# Side chain by side chain: a minibinder for an acyl-CoA dehydrogenase/oxidase domain

The target is an acyl-CoA dehydrogenase/oxidase C-terminal domain-containing protein from Cellvibrionales.

Target sequence: MSSAETLGATQAALDTTVDYTKQRVQFGQPLASFQALQHRMSNMLIQTELTRSLIYAACNAADSGRDDAARFARAAKVKATTVGRKVSQEAIQLHGGIATTDEYIVGHFFKRITALESWVCSKGEALKEFMALSPS

Starting binder: DELVDRAIREALGDSSYRPEVVRLVGERLGPDASPEEVRAVIRVLVAGARLAVRIGNRDIAVVLFDELSRHHPAIRAFARELPHRLYRRLRRQ

The two are predicted to dock like this:
């Protein structure tokens, strides 16, 4: 369940960044029109959707009673934590340190993702558990 | 495969692209690609086209295809027109 909450905050950070870059005009055009920022937002979207798919796979494995359900659940937790932190950090950077309402909101999502990581299980501990279940 | 078909139906919301998209993605990812991997790639393509519509900038669908190719090099053989077709379809909705 914590992976789903992390995914939700990750999606919200991406959505806020998209809205911000559509509205913010710099150098005579919206930020969203610059290819460098389009590449960065595209990578954020790719990682978010890959995380979503892994979470769905983990849920499906658990519902089906598969022997590897615990491995999928740990992989989903590691992925969600890693991607959530990266996407939130990228969102903050794309807001450029500009003191805006959107920057405060994105900072809140980053803090929530970091708190969820600490509260449930450290990324390193989850990765160690995943490696201990190593595929054979 | 039932899971792949369901994922594509959910992602596209329309069967008109489903057979072509499933065939192209599956062929490019190869026989070792899991149903989950095929579904993930399709979700990314559709989500990217939806993002391009939301921003109102067609170039983002192309940029996303280029970035996806970095994660899955095998799809570089995809016709570059696929992101454009998805964008145009979703824009009409």

All structures and binding effects here are computed estimates, which only experiments could confirm.

## D to L at position 59

Q: What happens when the binder's D59, in helix 4, becomes L?

A: The substitution is predicted to be very harmful. D59 only grazes the target's Q38, yet the L59 variant has no reliably modelled binding pose. So slight a contact does not explain the loss, and the starting design remains the template.

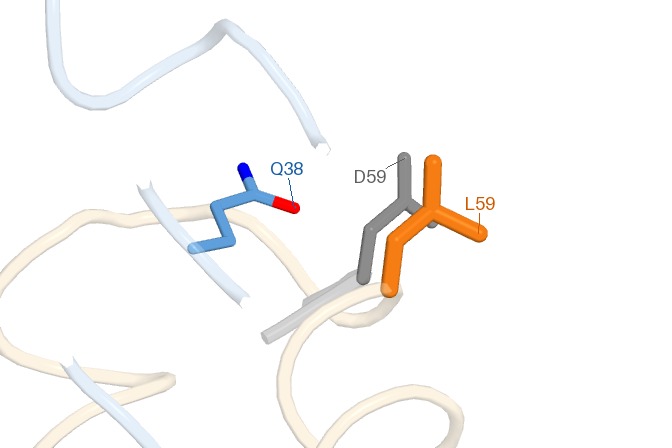
D to L at position 59 beside Q38, with the old side chain in gray, the new one in orange and the target in blue. In every panel, a dashed line is a polar contact in that particular model; the description keeps to bonds found in a majority of the models.

## R to G at position 54

Q: How does the binder fare with G replacing R54 in helix 3?

A: It comes out behind in the prediction. R54 rests against the target's D15 and V18 and forms salt bridges with D15 and D19. G keeps only the backbone hydrogen bond to the target's K22. Losing the charge pairing and packing probably accounts for the setback.

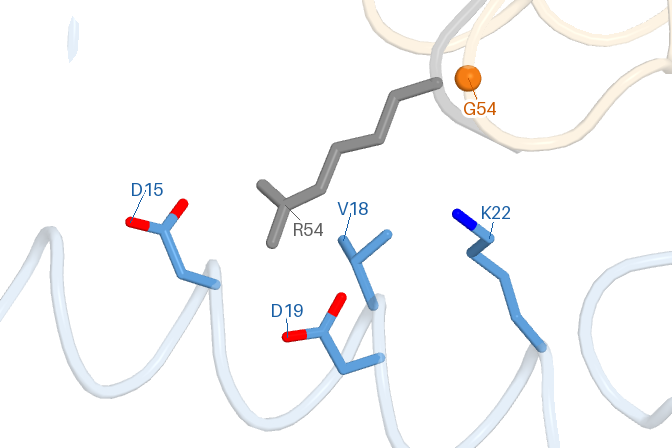
R to G at position 54, with target residues D15, V18, D19 and K22.

## L to Q at position 51

Q: What does Q do in place of L51, also in binder helix 3?

A: It is predicted to be strongly deleterious. L51 sits against the target's V18 and L45, whereas the variant finds no convincing pose. A polar amide is probably a poor match for this hydrophobic patch, which offers it no side-chain hydrogen bonds.

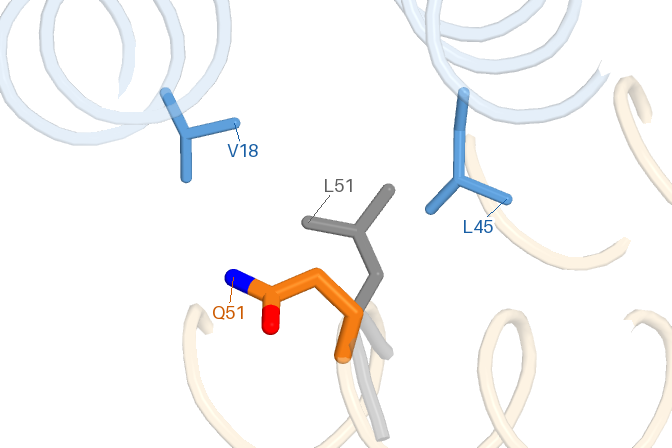
L to Q at position 51, with the variant overlaid on the earlier design's pose near the target's V18 and L45.

## V to A at position 63

Q: What follows from changing V63 to A in binder helix 4?

A: The modelled interaction gets weaker. V63 touches the target's Q38 and H39, but A reaches only H39. The binder's R54, E67 and H71 lose some packing too, suggesting that V63 helps seat the wider interface.

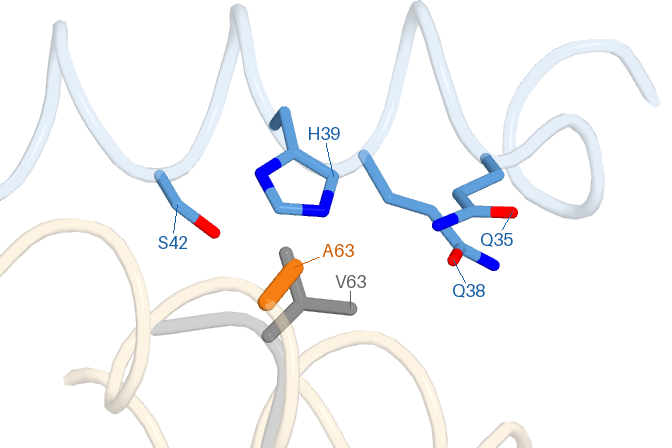
V to A at position 63, with target residues Q35, Q38, H39 and S42.

## E to H at position 36

Q: Does it matter whether binder helix 3 carries E or H at position 36?

A: The change is predicted to be neutral. E36 skims the target's A57 and R66, while H36 settles against the target's L54. Meanwhile, the binder's H71 loses contact with the target's I46. With no clear net benefit, the template keeps E36.

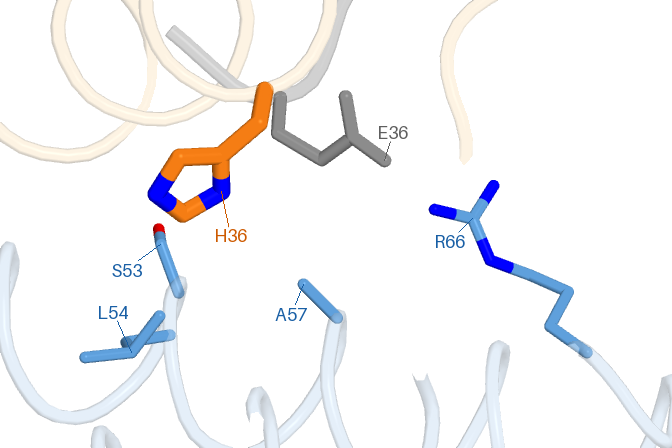
E to H at position 36, with target residues S53, L54, A57 and R66.

## L to V at position 64

Q: What is the effect of V in place of L64 in binder helix 4?

A: The variant comes out far ahead in the prediction. L64 lies against the target's S42 and L45, whereas V64 meets S42 and I46. Elsewhere, the binder's N57 gains a hydrogen bond to the target's Q38, and binder residues E36 and E67 pick up packing on A57 and I46, although a few other contacts lapse.

The shorter side chain may let the helices settle together more comfortably. This variant becomes the template.

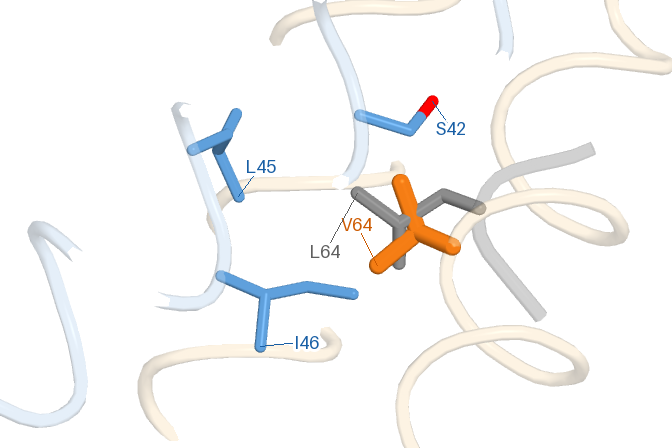
L to V at position 64, with target residues S42, L45 and I46.

## R to E at position 43

Q: What does reversing the charge at binder position 43, from R to E, do?

A: It is predicted to be deleterious. From helix 3, R43 lies along the target's E49, R52 and Y56 and hydrogen-bonds to S53. E43 keeps only a faint contact with E49. The shorter reach and a negative charge near E49 could both contribute, so R43 stays.

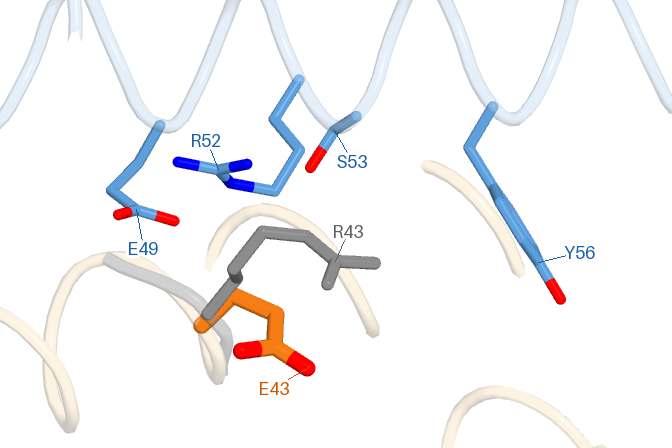
R to E at position 43, with target residues E49, R52, S53 and Y56.

## E to F at position 67

Q: How does an aromatic F compare with E67 in binder helix 4?

A: F comes out behind in the prediction. It keeps E67's contact with the target's I46 and adds L133 and P135, but the binder's I55 and V64 lose their packing on the target's K22 and S42. The ring may win its new contacts at the expense of the overall fit.

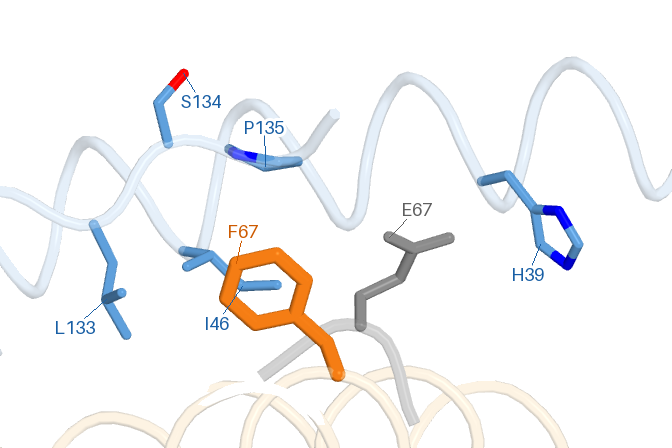
E to F at position 67, with target residues H39, I46, L133, S134 and P135.

## I to Y at position 60

Q: What happens when Y replaces I60 in binder helix 4?

A: The substitution is predicted to be harmless, with no clear gain. I60 leans on the target's Q38. Y60 also reaches A32 and M41 and hydrogen-bonds to the A32 backbone. However, the binder's N57 loses its bond to Q38, and E67 leaves the target's I46. These changes may cancel out, and the template retains I60.

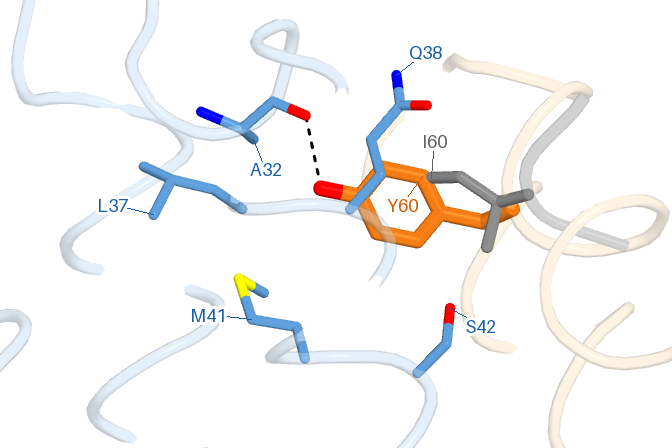
I to Y at position 60, with target residues A32, L37, Q38, M41 and S42.

## L to M at position 51

Q: How does M perform in place of L51 in binder helix 3?

A: The modelled interaction gets stronger. M51 preserves the packing on the target's V18 and L45 and extends it to M41, while several other contacts come and go. Unlike Q, M is hydrophobic, and its flexible, unbranched chain probably follows this surface better than L does. M51 joins V64 in the template.

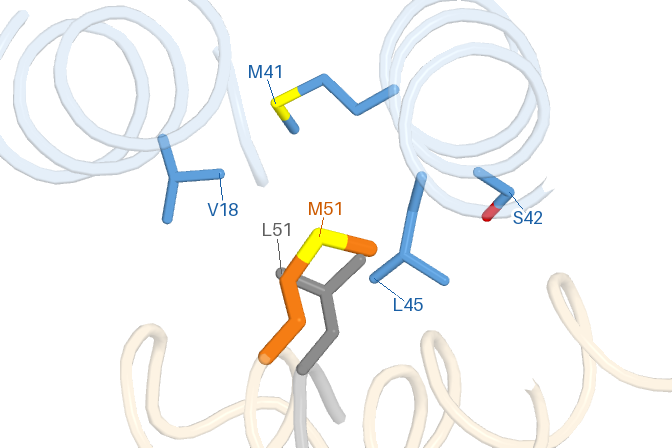
L to M at position 51, with target residues V18, M41, S42 and L45.

## A to Y at position 40

Q: What comes of exchanging A40 for Y in binder helix 3?

A: The exchange is predicted to be harmful. A40 just brushes the target's L50 and S53, whereas Y40 presses on both and on E49. The binder's R43 gains a salt bridge to E49 but also comes close to the target's like-charged R52, and the binder's V44 loses touch with I46. The ring may cost more through these shifts than it earns.

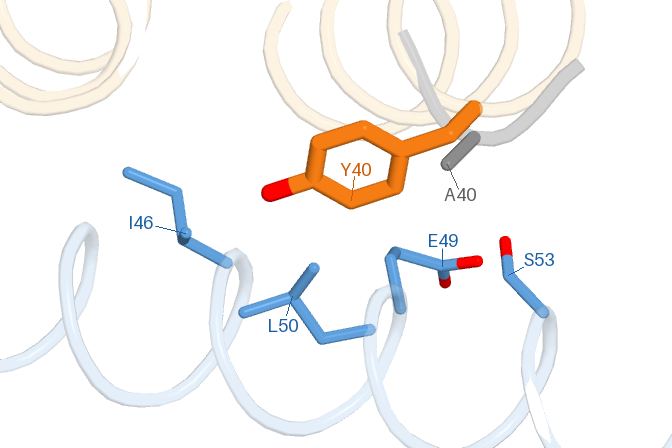
A to Y at position 40, with target residues I46, E49, L50 and S53.

## I to F at position 60

Q: What about F in place of the binder's I60?

A: This variant falls behind the template in the prediction. F60 extends the contact from the target's Q38 to M41, S42 and L45. However, binder residues R54 and I55 lose packing on V18 and A32, and E67 loses a hydrogen bond to the target's N43.

Size alone is an unlikely cause, since Y was tolerated on the previous template. F lacks a hydroxyl for bonding to the A32 backbone and may settle in a more disruptive spot.

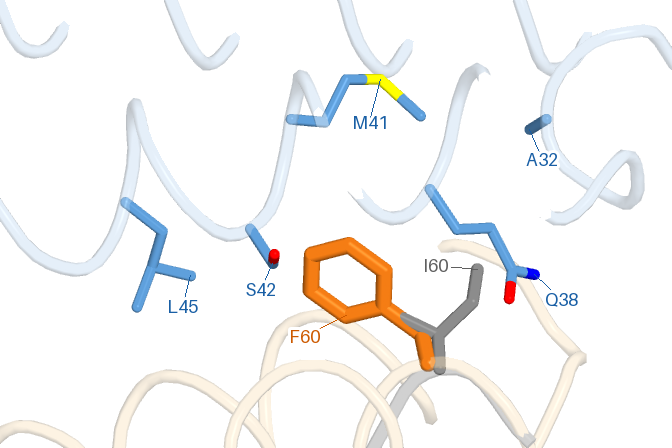
I to F at position 60, with target residues A32, Q38, M41, S42 and L45.

## N to S at position 57

Q: In the loop between binder helices 3 and 4, what does changing N57 to S do?

A: It weakens the modelled interaction. In the current template, N57 only grazes the target's A32, S33 and Q38. S57 makes a hydrogen bond to Q38, but the binder's V63 loses its packing there, and E67 lets go of the target's H39. The new bond apparently does not repay those losses.

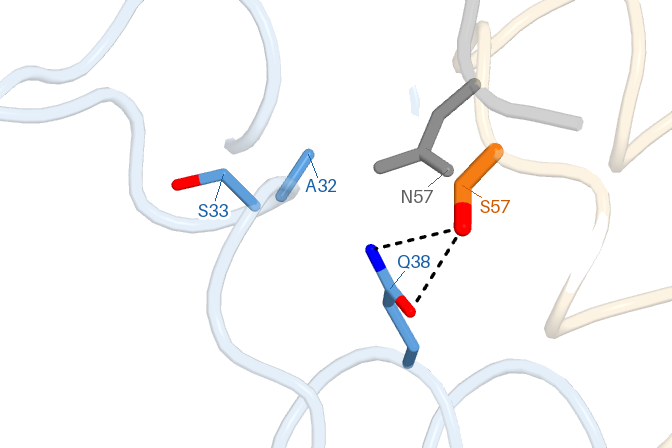
N to S at position 57, with target residues A32, S33 and Q38.

## G to A at position 48

Q: How does the binder respond when G48 in helix 3 becomes A?

A: The added methyl group is predicted to be highly deleterious. Both G and A make only glancing contact with the target's L45, so direct contacts explain little. Binder residues R43, I55 and V63 lose interactions with S53, A32 and Q38, respectively, while R54 and E67 gain others. Tight packing around position 48 may leave no room for a side chain.

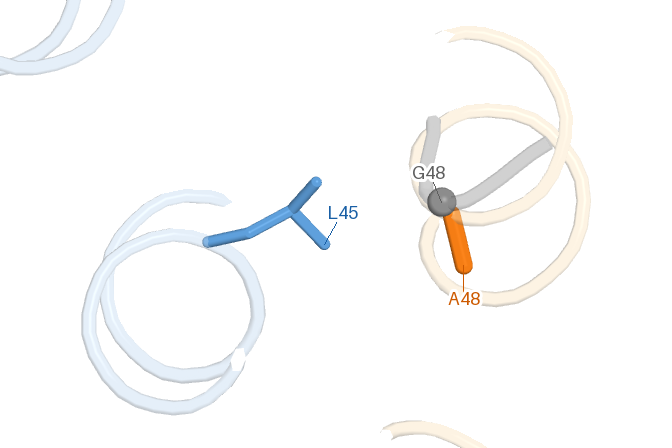
G to A at position 48, beside the target's L45.

## R to K at position 54

Q: How does K, also positively charged, compare with the binder's R54?

A: K comes out behind in the prediction. It keeps the packing on the target's V18, the salt bridge to D19 and the backbone bond to K22, but loses D15. Together with the G variant, this suggests that the site favors R's longer reach and broad charged tip, which can engage both acidic residues.

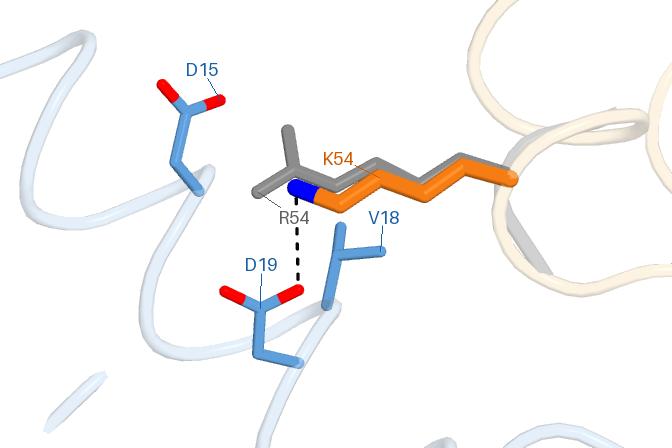
R to K at position 54, with target residues D15, V18 and D19.

## V to Y at position 64

Q: What happens when the binder's V64 becomes Y?

A: The modelled interaction gets much weaker. V64 now rests on the target's S42, while Y64 spreads across S42, L45 and I46. The binder's V44 loses contact with I46 as H71 gains it. Since V also far outperforms L in the prediction, this position probably suits a compact side chain. The template keeps V64.

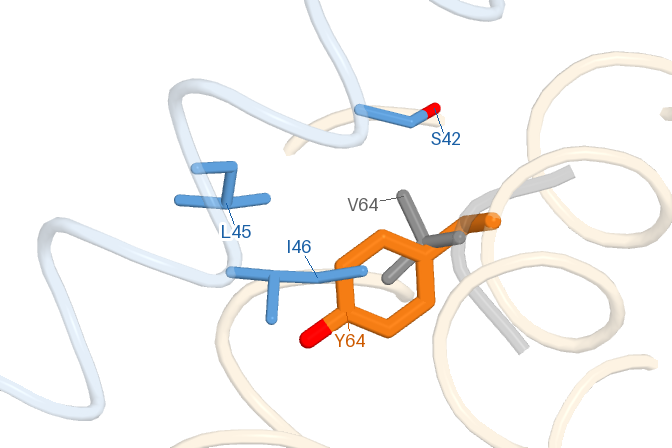
V to Y at position 64, with target residues S42, L45 and I46.

## The resulting design

The best design carries L to V at position 64 and L to M at position 51. It comes out far ahead of the starting binder in the prediction, with a confidently modelled interface.

Final binder: DELVDRAIREALGDSSYRPEVVRLVGERLGPDASPEEVRAVIRVLVAGARMAVRIGNRDIAVVVFDELSRHHPAIRAFARELPHRLYRRLRRQ

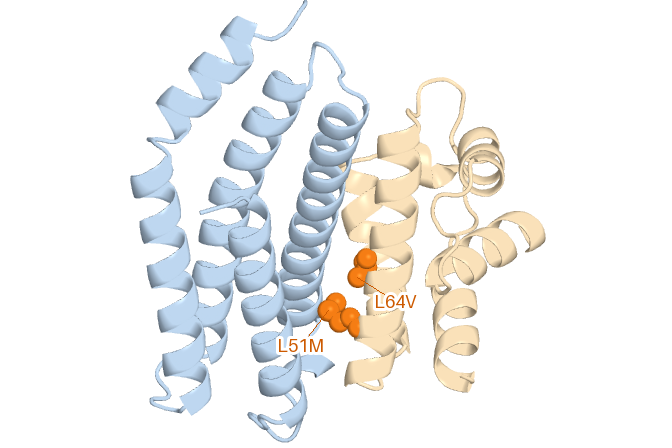
The final complex, with the target in pale blue, the binder in pale orange and the side chains that differ from the start as orange spheres.

## What this target wants from a binder

Binder helices 3 and 4 carry the modelled interface. On helix 3, the predictions favor a flexible hydrophobic M51 against the target's V18, M41 and L45, with binder residues V44, A47 and I55 packing nearby. They also favor R at both flanks: R54 pairs with the target's D15 and D19, and R43 meets its S53 and Y56.

On helix 4, the predictions favor a compact V64 against the target's S42, V63 against Q38 and H39, and a polar E67 that hydrogen-bonds to H39 and N43. Binder position 60, beside the target's Q38, does better with I than F, and tolerates Y in the one background tested.

The predictions also favor keeping the binder's G48, N57 and D59, despite their slight contacts. They argue against a polar amide at binder position 51, a negative charge at 43 and the aromatic rings tried at 40, 64 and 67, which touch more of the target yet weaken the modelled interaction.